# A nanobody against ribosomal protein bS16

The surface that the nanobody covered on bS16, a small ribosomal subunit protein from Chloroflexota, ran from a group of proline-containing loops, across a strand, to the side of a helix.

Target sequence: MIKLRLRRTGSKKRPSYRIVVAPSTAPRDGRFLEIVGYYNPLNDPPTVSVKEARLFHWLSVGGQMTDSLKRILKYHGTIERYNLFKSGELTKEDLDVDTDKEGKVAESTETEVSEVEAPEIEMPEVELPTSG

Starting nanobody: QVQLVESGGGLVQAGASLRLSCAASGSIDDDDLERVGWYRQAPGKQRELVAAIDVIVDAENYADSVKGRFTISRDRAKNMVYLQMNSLKPEDTAVYYCNFRIREKYGYEDSWGQGTQVTVSS

A model of the two together, with the target as the first chain:
């Protein structure tokens, strides 16, 4: 089972959060499959950034959001847009249109880091937690 | 509607402590509450954030000038918000306002108290 949840990336003094996709069997602070956005509670108003195409993909394959994430995305308007996407009123081409600030979804972080974020073991067991 | 009543202000000497309280009355559903906090306004200055709690993730936010000296907390069951102010300085002199940010269908509404004066003499 796949969960979408908040993972703190900031310090206690300056908290910020990534919106992450993780297996439900993974610990809260453990491995995640993908970063699909972020939430900064310190701005006024708080800022929310989402990669809609990736978020909607994970929701459509049965990913479950925590209550906190649902609240954030509801007031950001993302839940309403997801409903429009499910109904067909929005298509893939309508997603992430005005996200130039975050539209660089794969060019710096994911291209370079996500494949090497796995443990130093590059063999077939890189994602298999042999101990758990 | 939410009504906010502040208390605990006063005149103190530098180095002293004060504890501000904010009592919220009316029907408040925690699912409607986005943020609680304290702001202050010194004469001739704009109102500034002192401390806040983002209720969704329980994140605390402090102005740099008060970090390590002030602590925000809340009692959810009693709808109370507190500001413990330690090691007060003359530059902390201001009117302090309690703020509740409440979600509405089209965004949010800020509720404010009438303010309580804190005066710190040297």
């Amino acid at each position: 089972m796949i969960k979408l949840r908040l993972r703190r990336t900031g310090s206690k003094k300056r908290p910020s959060y990534r919106i992450v996709v993780a297996p439900s069997t993974a610990p809260r602070d453990g491995r995640f499959l993908e970063i699909v956005g972020y939430y900064n509670p310190l701005n006024d108003p708080p800022t929310v950034s989402v990669k809609e195409a990736r978020l909607f993909h994970w929701l459509s394959v049965g990913g479950q959001m925590t209550d906190s994430l649902k609240r954030i995305l509801k007031y950001h308007g993302t839940i309403e847009r997801y409903n429009l996407f499910k109904s067909g009123e929005l298509t893939k081409e309508d997603l992430d249109v005005d996200t130039d600030k975050e539209g660089k979804v794969a060019e710096s972080t994911e291209t370079e880091v996500s494949e090497v974020e796995a443990p130093e073991i590059e063999m077939p067991e890189v994602e298999l937690p042999t101990s758990g | 509607q939410v009504q906010l009543v502040e208390s605990g202000g006063g005149l103190v000497q530098a180095g002293a402590s004060l504890r501000l309280s904010c009592a919220a009355s009316g029907s408040i559903d925690d699912d409607d509450l986005e943020r609680v906090g304290w702001y202050r306004q010194a004469p001739g200055k704009q109102r500034e954030l002192v401390a806040a709690i983002d209720v969704i993730v329980d994140a605390e936010n402090y102005a740099d000038s008060v970090k390590g000296r002030f602590t925000i907390s809340r009692d959810r069951a009693k709808n109370m918000v507190y500001l413990q102010m330690n090691s007060l300085k003359p530059e902390d002199t201001a009117v302090y306002y309690c703020n509740f940010r409440i979600r509405e269908k089209y965004g949010y509404e800020d509720s404010w108290g009438q303010g309580t004066q804190v005066t710190v003499s040297s």

Residues were numbered sequentially along each chain, without an antibody numbering scheme. All structures and binding changes came from a model's predictions of each interface, and none was measured.

At the start, the nanobody's CDR2 loop lay against target Pro15, Tyr17, Tyr39, Pro41 and Leu42 and reached Ser68 and Ile72 on the helix. Binder Arg35 and Arg101 formed salt bridges with target Asp44, while CDR1 and CDR3 met the helix at Arg71 and Tyr75. Every mutation was made in the binder, and each mutant was compared with the parent sequence, the best design up to that point.

## The loops around target Pro41 and Asp44

The binder bearing Asp30 to Tyr, Arg35 to Ser and Asp54 to Tyr was predicted to stick to the target less well than the parent sequence. Asp30 had only grazed target Arg71, but Arg35 had paired with Asp44, and Asp54 had hydrogen-bonded to Tyr39. Losing those polar links may have mattered, although the mutant could not be placed reliably enough to tell.

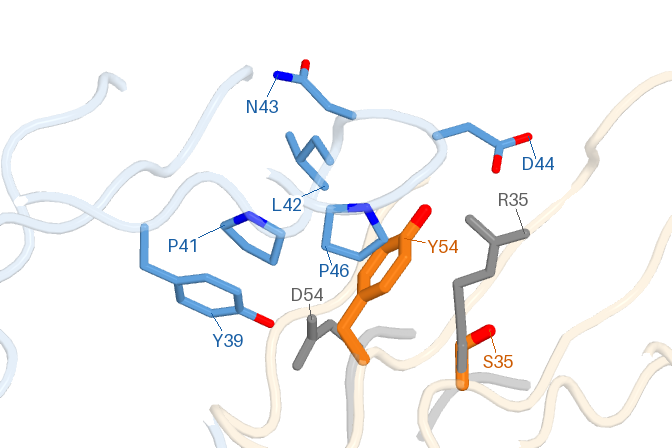
Asp54 to Tyr and Arg35 to Ser near target Tyr39, Pro41 and Asp44, with old side chains gray, new ones orange and target residues blue. Here and below, any dashes link polar atoms that lie close in one sampled model; some don't hold up in repeat predictions, and the text doesn't count them.

Asp54 to Phe, Arg103 to Phe and Asp110 to Asn produced far tighter predicted binding. In a shifted pose, Phe54 gave up the hydrogen bond to target Tyr39 and lay against Pro15, Pro41 and Leu42, a nonpolar patch suited to a hydrophobic ring. Binder Glu34 took over the bond to Tyr39. Phe103 rested on target Tyr75 as the arginine had, and Asn110 just reached Asp44, which an aspartate would tend to repel. The credit could not be divided, and this mutant became the parent sequence.

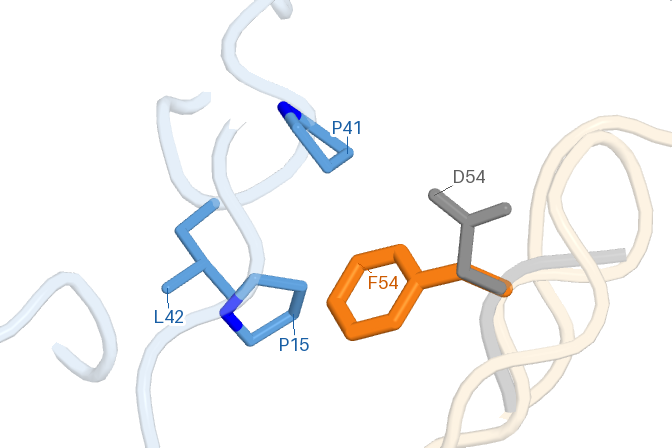
Asp54 to Phe beside target Pro15, Pro41 and Leu42, with the old binder laid onto the new pose.

Introducing Arg101 to Thr and Tyr106 to Leu greatly loosened the modelled grip. Arg101 had paired with target Asp44, hydrogen-bonded to the backbone of Pro41 and Asn43, and leaned on Pro46. Threonine had neither the reach nor the charge for that role. Tyr106 had also held target Tyr75, Gly77 and Glu80, and with no trustworthy pose for the mutant, either loss could have contributed.

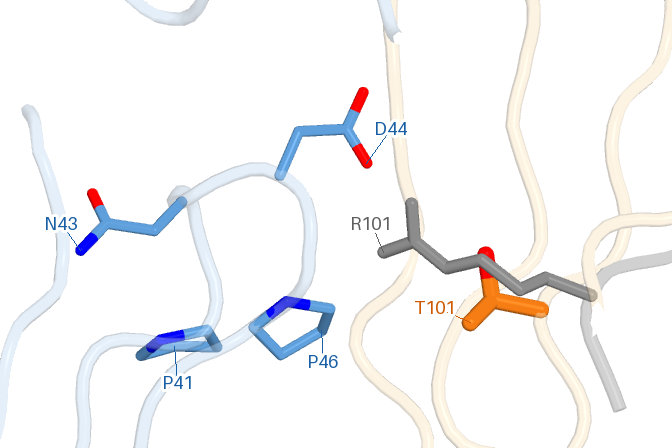
Arg101 to Thr beside target Pro41, Asn43, Asp44 and Pro46.

## CDR2 and CDR3 along the target loops

After Asn61 to Phe and Gly107 to Arg, predicted binding improved. Phe61 touched target Leu42 as the asparagine had, presumably offering it a better nonpolar partner. Gly107 had brushed target Tyr75, whereas Arg107 found no lasting contact. The pose also moved, bringing binder Asp31, Glu34 and Ile56 onto Tyr75. Both mutations were carried forward in the parent sequence.

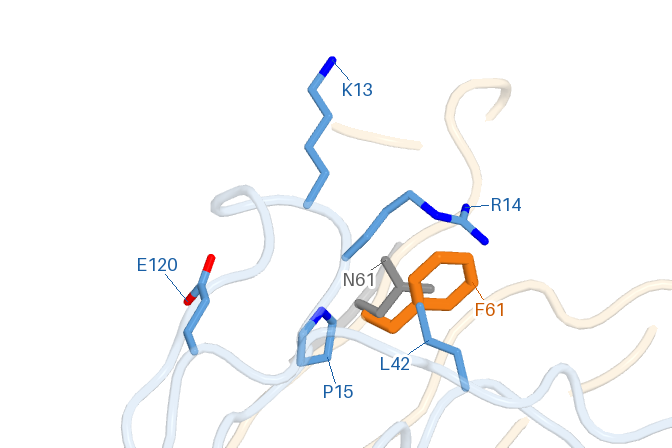
Asn61 to Phe near target Arg14, Pro15 and Leu42.

A mutant with Ala59 to Ser and Asn110 to Asp was expected to bind far more weakly than the parent sequence. Position 59 traded nonpolar contact with target Pro15 for a hydrogen bond to Arg8. Asn110 had by now been hydrogen-bonding to target Asp44, and the aspartate lost that link, plausibly through charge repulsion. Binder Arg101 also lost its bonds to the target backbone.

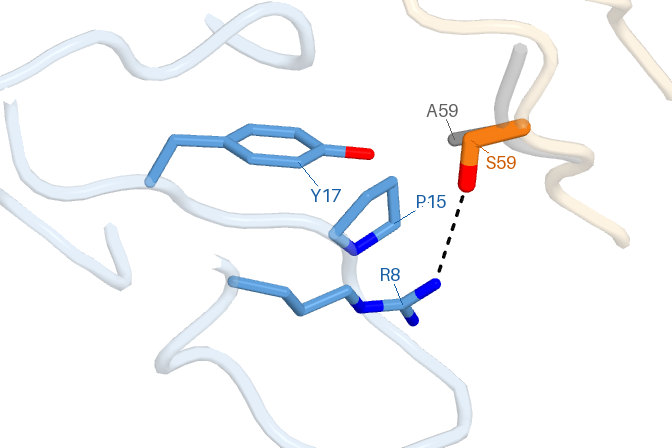
Ala59 to Ser near target Arg8, Pro15 and Tyr17, with the old binder laid onto the new pose.

Phe54 to Val with Tyr108 to Ile gave roughly equivalent predicted binding, so the parent sequence stayed. Val54 kept target Pro41 but lost Pro15 and Leu42, and Ile108 kept Pro46 and Tyr75 but lost Pro45. Smaller hydrophobic residues seemed adequate here, perhaps helped by a pose shift that let binder Arg35 bond to the backbone of Pro41.

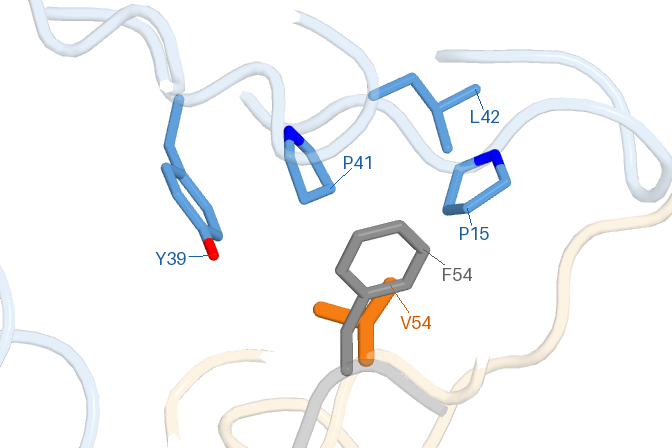
Phe54 to Val near target Pro15, Tyr39, Pro41 and Leu42.

Combining Phe54 to Leu, Phe61 to Leu and Arg101 to His sharply weakened the computed hold on the target. Leu54 retained only target Pro41, much as valine had, and Leu61 touched Pro15 and Leu42. His101, shorter than arginine and mostly uncharged, kept none of the contacts around target Asp44, making it the likeliest cause.

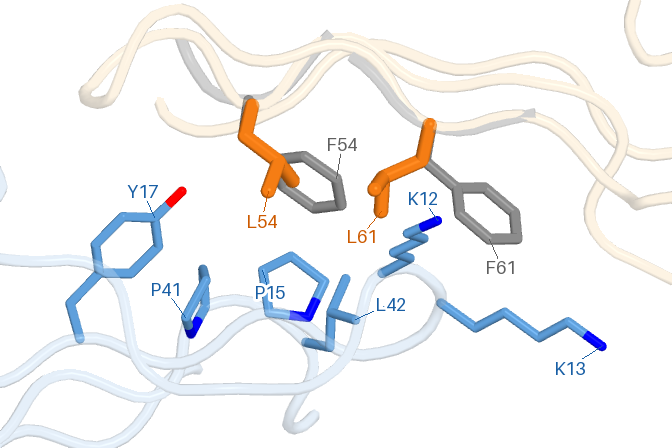
Phe54 to Leu and Phe61 to Leu near target Pro15, Pro41 and Leu42, with the old binder laid onto the new pose.

With Arg101 to Gln and Tyr108 to Trp, predicted binding fell. Glutamine still hydrogen-bonded to target Asp44 but lacked the salt bridge and the backbone bonds, suggesting that polarity alone replaced only part of the arginine. Trp108 kept target Pro46 and Tyr75 while losing Pro45.

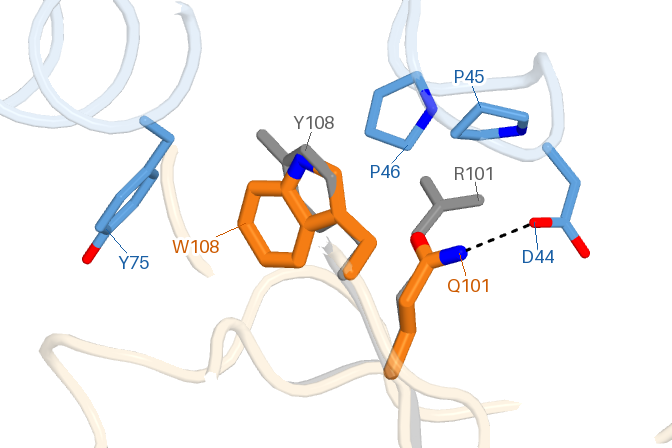
Arg101 to Gln and Tyr108 to Trp near target Asp44, Pro45, Pro46 and Tyr75, with the old binder laid onto the new pose.

## The helix from target Ser68 to Tyr75

The binder carrying Leu33 to His and Tyr106 to Lys was predicted to hold the target better than the parent sequence, and replaced it. Leu33 had only skimmed target Tyr75, whereas His33 made a backbone hydrogen bond to Arg71. Binder Ile56 gained another to Ser68. Position 106 had only marginal contact with target Glu80 before and after, though lysine offered a complementary charge. The gain may have reflected better seating along the helix.

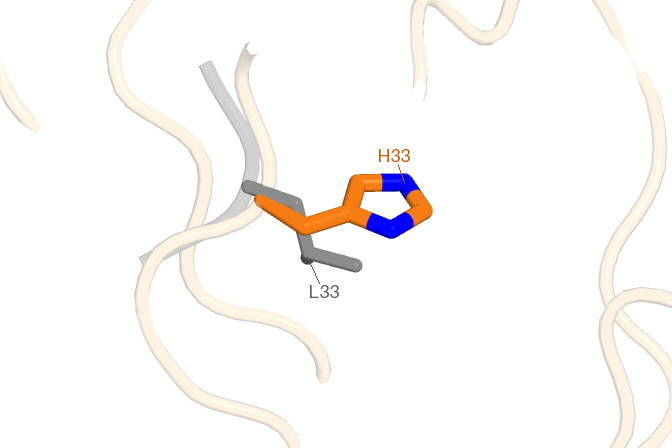
Leu33 to His, with the old binder laid onto the new pose and no target residue close enough to be drawn.

Glu34 to Asp, Ile56 to Val and Tyr108 to Phe yielded about the same modelled affinity as the parent sequence, which was kept. The shorter Asp34 lost the hydrogen bond to target Tyr39. Val56 stayed against Ser68, Arg71 and Ile72 but lost Tyr75 and the backbone bond, and Phe108 lost Pro45. These contacts appeared dispensable.

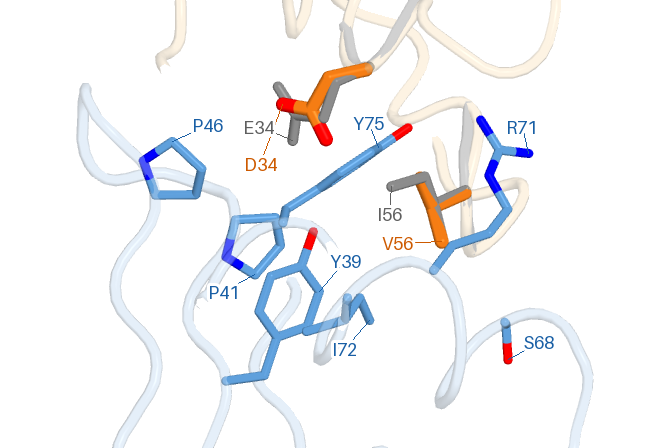
Ile56 to Val and Glu34 to Asp near target Tyr39, Ser68, Arg71, Ile72 and Tyr75.

Making just Ile56 to Val and Tyr108 to Phe left the predicted grip essentially unchanged, and neither was adopted. Val56 preserved the helix contacts of isoleucine, and Phe108 still covered target Pro45, Pro46 and Tyr75. Neither the extra carbon of isoleucine nor the tyrosine hydroxyl seemed necessary.

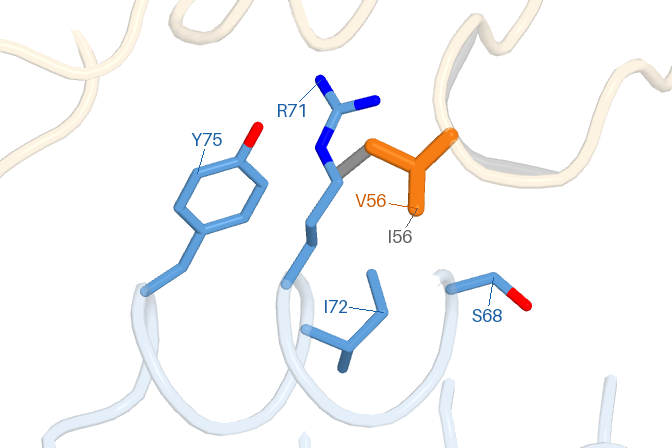
Ile56 to Val against target Ser68, Arg71, Ile72 and Tyr75.

## Target Pro15, Tyr17 and Tyr75

Following Ala59 to Val and Tyr108 to Phe, computed binding was reduced. Both residues kept their partners, with Val59 still against target Pro15, but binder His33 and Ile56 lost their contacts with Arg71. Because Phe108 had been tolerated before, suspicion fell on the branched valine.

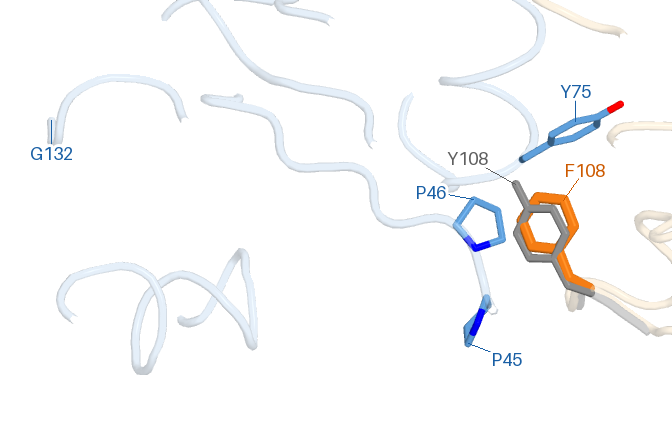
Tyr108 to Phe beside target Pro45, Pro46 and Tyr75.

The mutant with Ile56 to Val and Ala59 to Val was also predicted to bind less well than the parent sequence. Val56 kept the helix and Val59 kept target Pro15, so the contacts did not explain the drop. However, Val56 and Phe108 had been neutral together, and each fared worse when paired with Val59, which pointed to position 59.

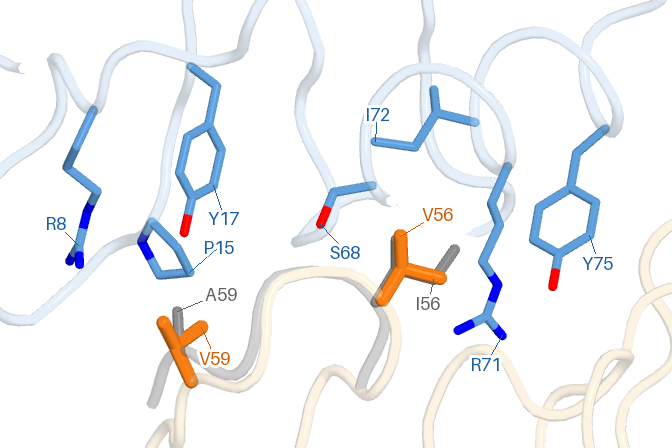
Ile56 to Val and Ala59 to Val near target Pro15, Tyr17, Ser68 and Ile72.

Phe103 to Arg and Asn110 to Ser led to far looser predicted binding. Arg103 still lay against target Tyr75 and added a hydrogen bond to its backbone, but binder Tyr108 lost its contact with that residue as the pose moved. The short Ser110 no longer held target Asp44. As with Asp110, a large drop accompanied the loss of that bond, though neither mutation was tested alone.

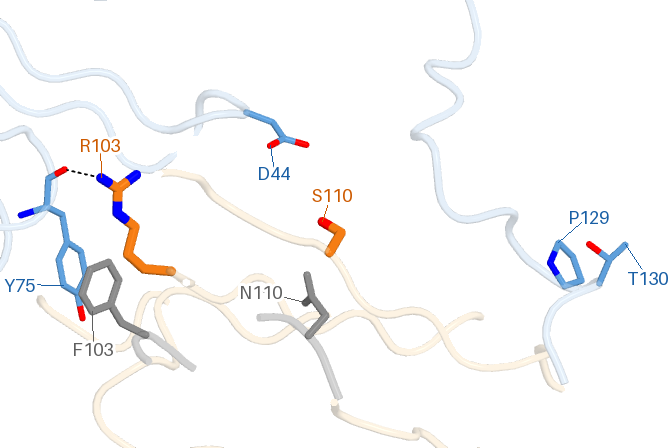
Phe103 to Arg and Asn110 to Ser near target Asp44 and Tyr75.

Adding Asp32 to Asn, Ile56 to Val and Ala59 to Val to the parent sequence loosened its modelled grip. Position 32 hardly met target Tyr75 in either form. Val56 lost Tyr75 and the bond to Ser68, and Val59 only grazed Pro15 and Tyr17, again suggesting that valine fitted there less well than alanine.

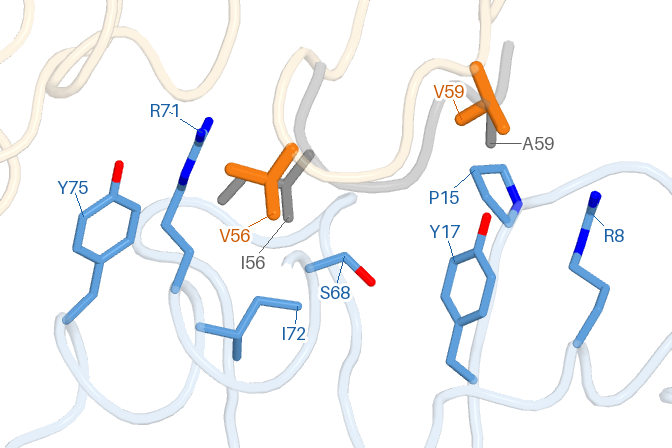
Ile56 to Val and Ala59 to Val near target Pro15, Tyr17, Ser68 and Tyr75.

After Val57 to Thr and Tyr108 to Trp, expected affinity declined. Val57 had rested against target Tyr17 and Tyr39, whereas threonine hydrogen-bonded to Tyr17 and lost Tyr39. Trp108 kept the tyrosine's partners, but the shifted pose brought binder Lys67 close to the like-charged target Lys13. Added polarity at 57 or added bulk at 108 could have been responsible.

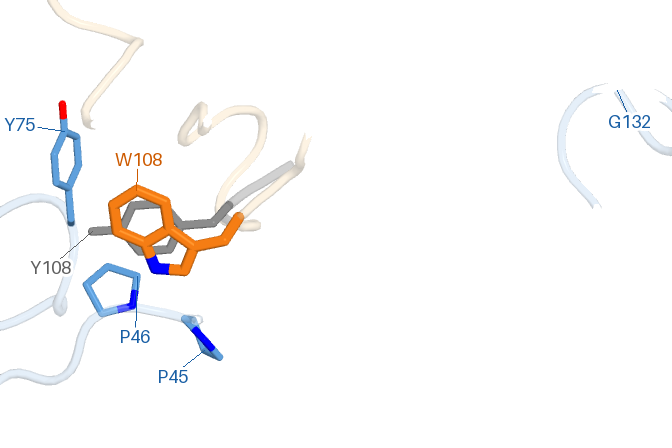
Tyr108 to Trp beside target Pro45, Pro46 and Tyr75.

The binder bearing Asp31 to Tyr and Tyr108 to Gly was predicted to stick far less well than the parent sequence. Tyr31 kept a backbone hydrogen bond to target Tyr75, but both it and binder His33 lost their bonds to Arg71. Gly108 had no side chain to bridge target Pro45, Pro46 and Tyr75, which probably left a gap.

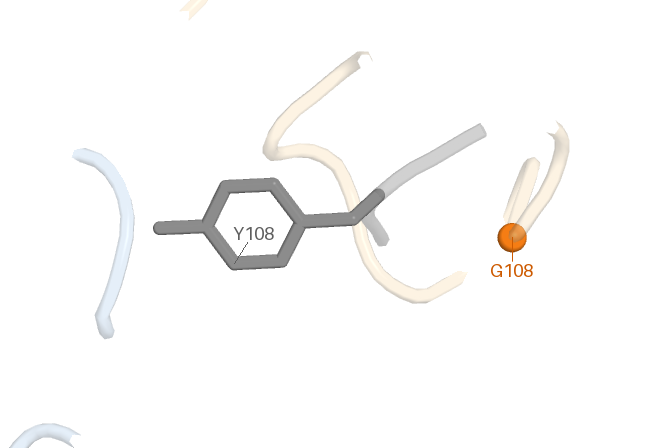
Tyr108 to Gly, with the old binder laid onto the new pose and no target residue close enough to be drawn.

## The interface as a whole

The best design carried Leu33 to His, Asp54 to Phe, Asn61 to Phe, Arg103 to Phe, Tyr106 to Lys, Gly107 to Arg and Asp110 to Asn. It was predicted to bind far better than the starting nanobody, with a confidently modelled interface.

Final nanobody: QVQLVESGGGLVQAGASLRLSCAASGSIDDDDHERVGWYRQAPGKQRELVAAIFVIVDAEFYADSVKGRFTISRDRAKNMVYLQMNSLKPEDTAVYYCNFRIFEKKRYENSWGQGTQVTVSS

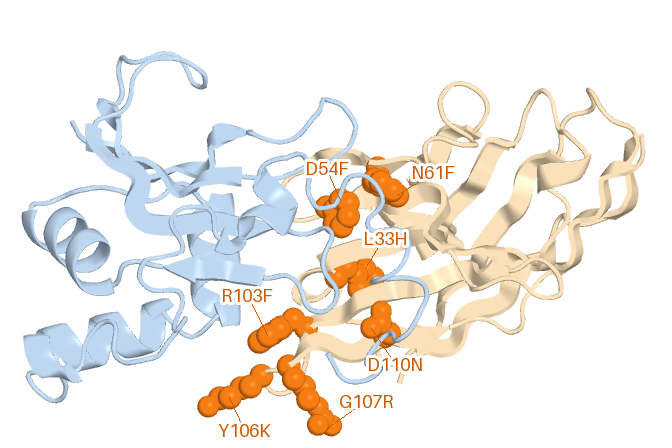
The final complex, with the target pale blue, the binder pale orange and side chains that differ from the start as orange spheres.

Although mutations were always tested in combination, the predictions consistently favored arginine at binder position 101 and asparagine at 110, both engaging target Asp44. Around this polar center they favored hydrophobic cover: Phe54 and Phe61 over target Pro15 and Leu42, Val57 against Tyr17 and Tyr39, and Phe103 on Tyr75. Position 54 also tolerated valine, and 108 accepted tyrosine, phenylalanine or isoleucine between target Pro46 and Tyr75. Along the helix, they favored isoleucine or valine at 56 and backbone hydrogen bonds from Asp31 and His33 to target Arg71.

The changes to avoid, by the same predictions, were replacing Arg101, putting aspartate or serine at 110, exchanging the small Ala59 for valine or serine, and placing glycine or tryptophan at 108.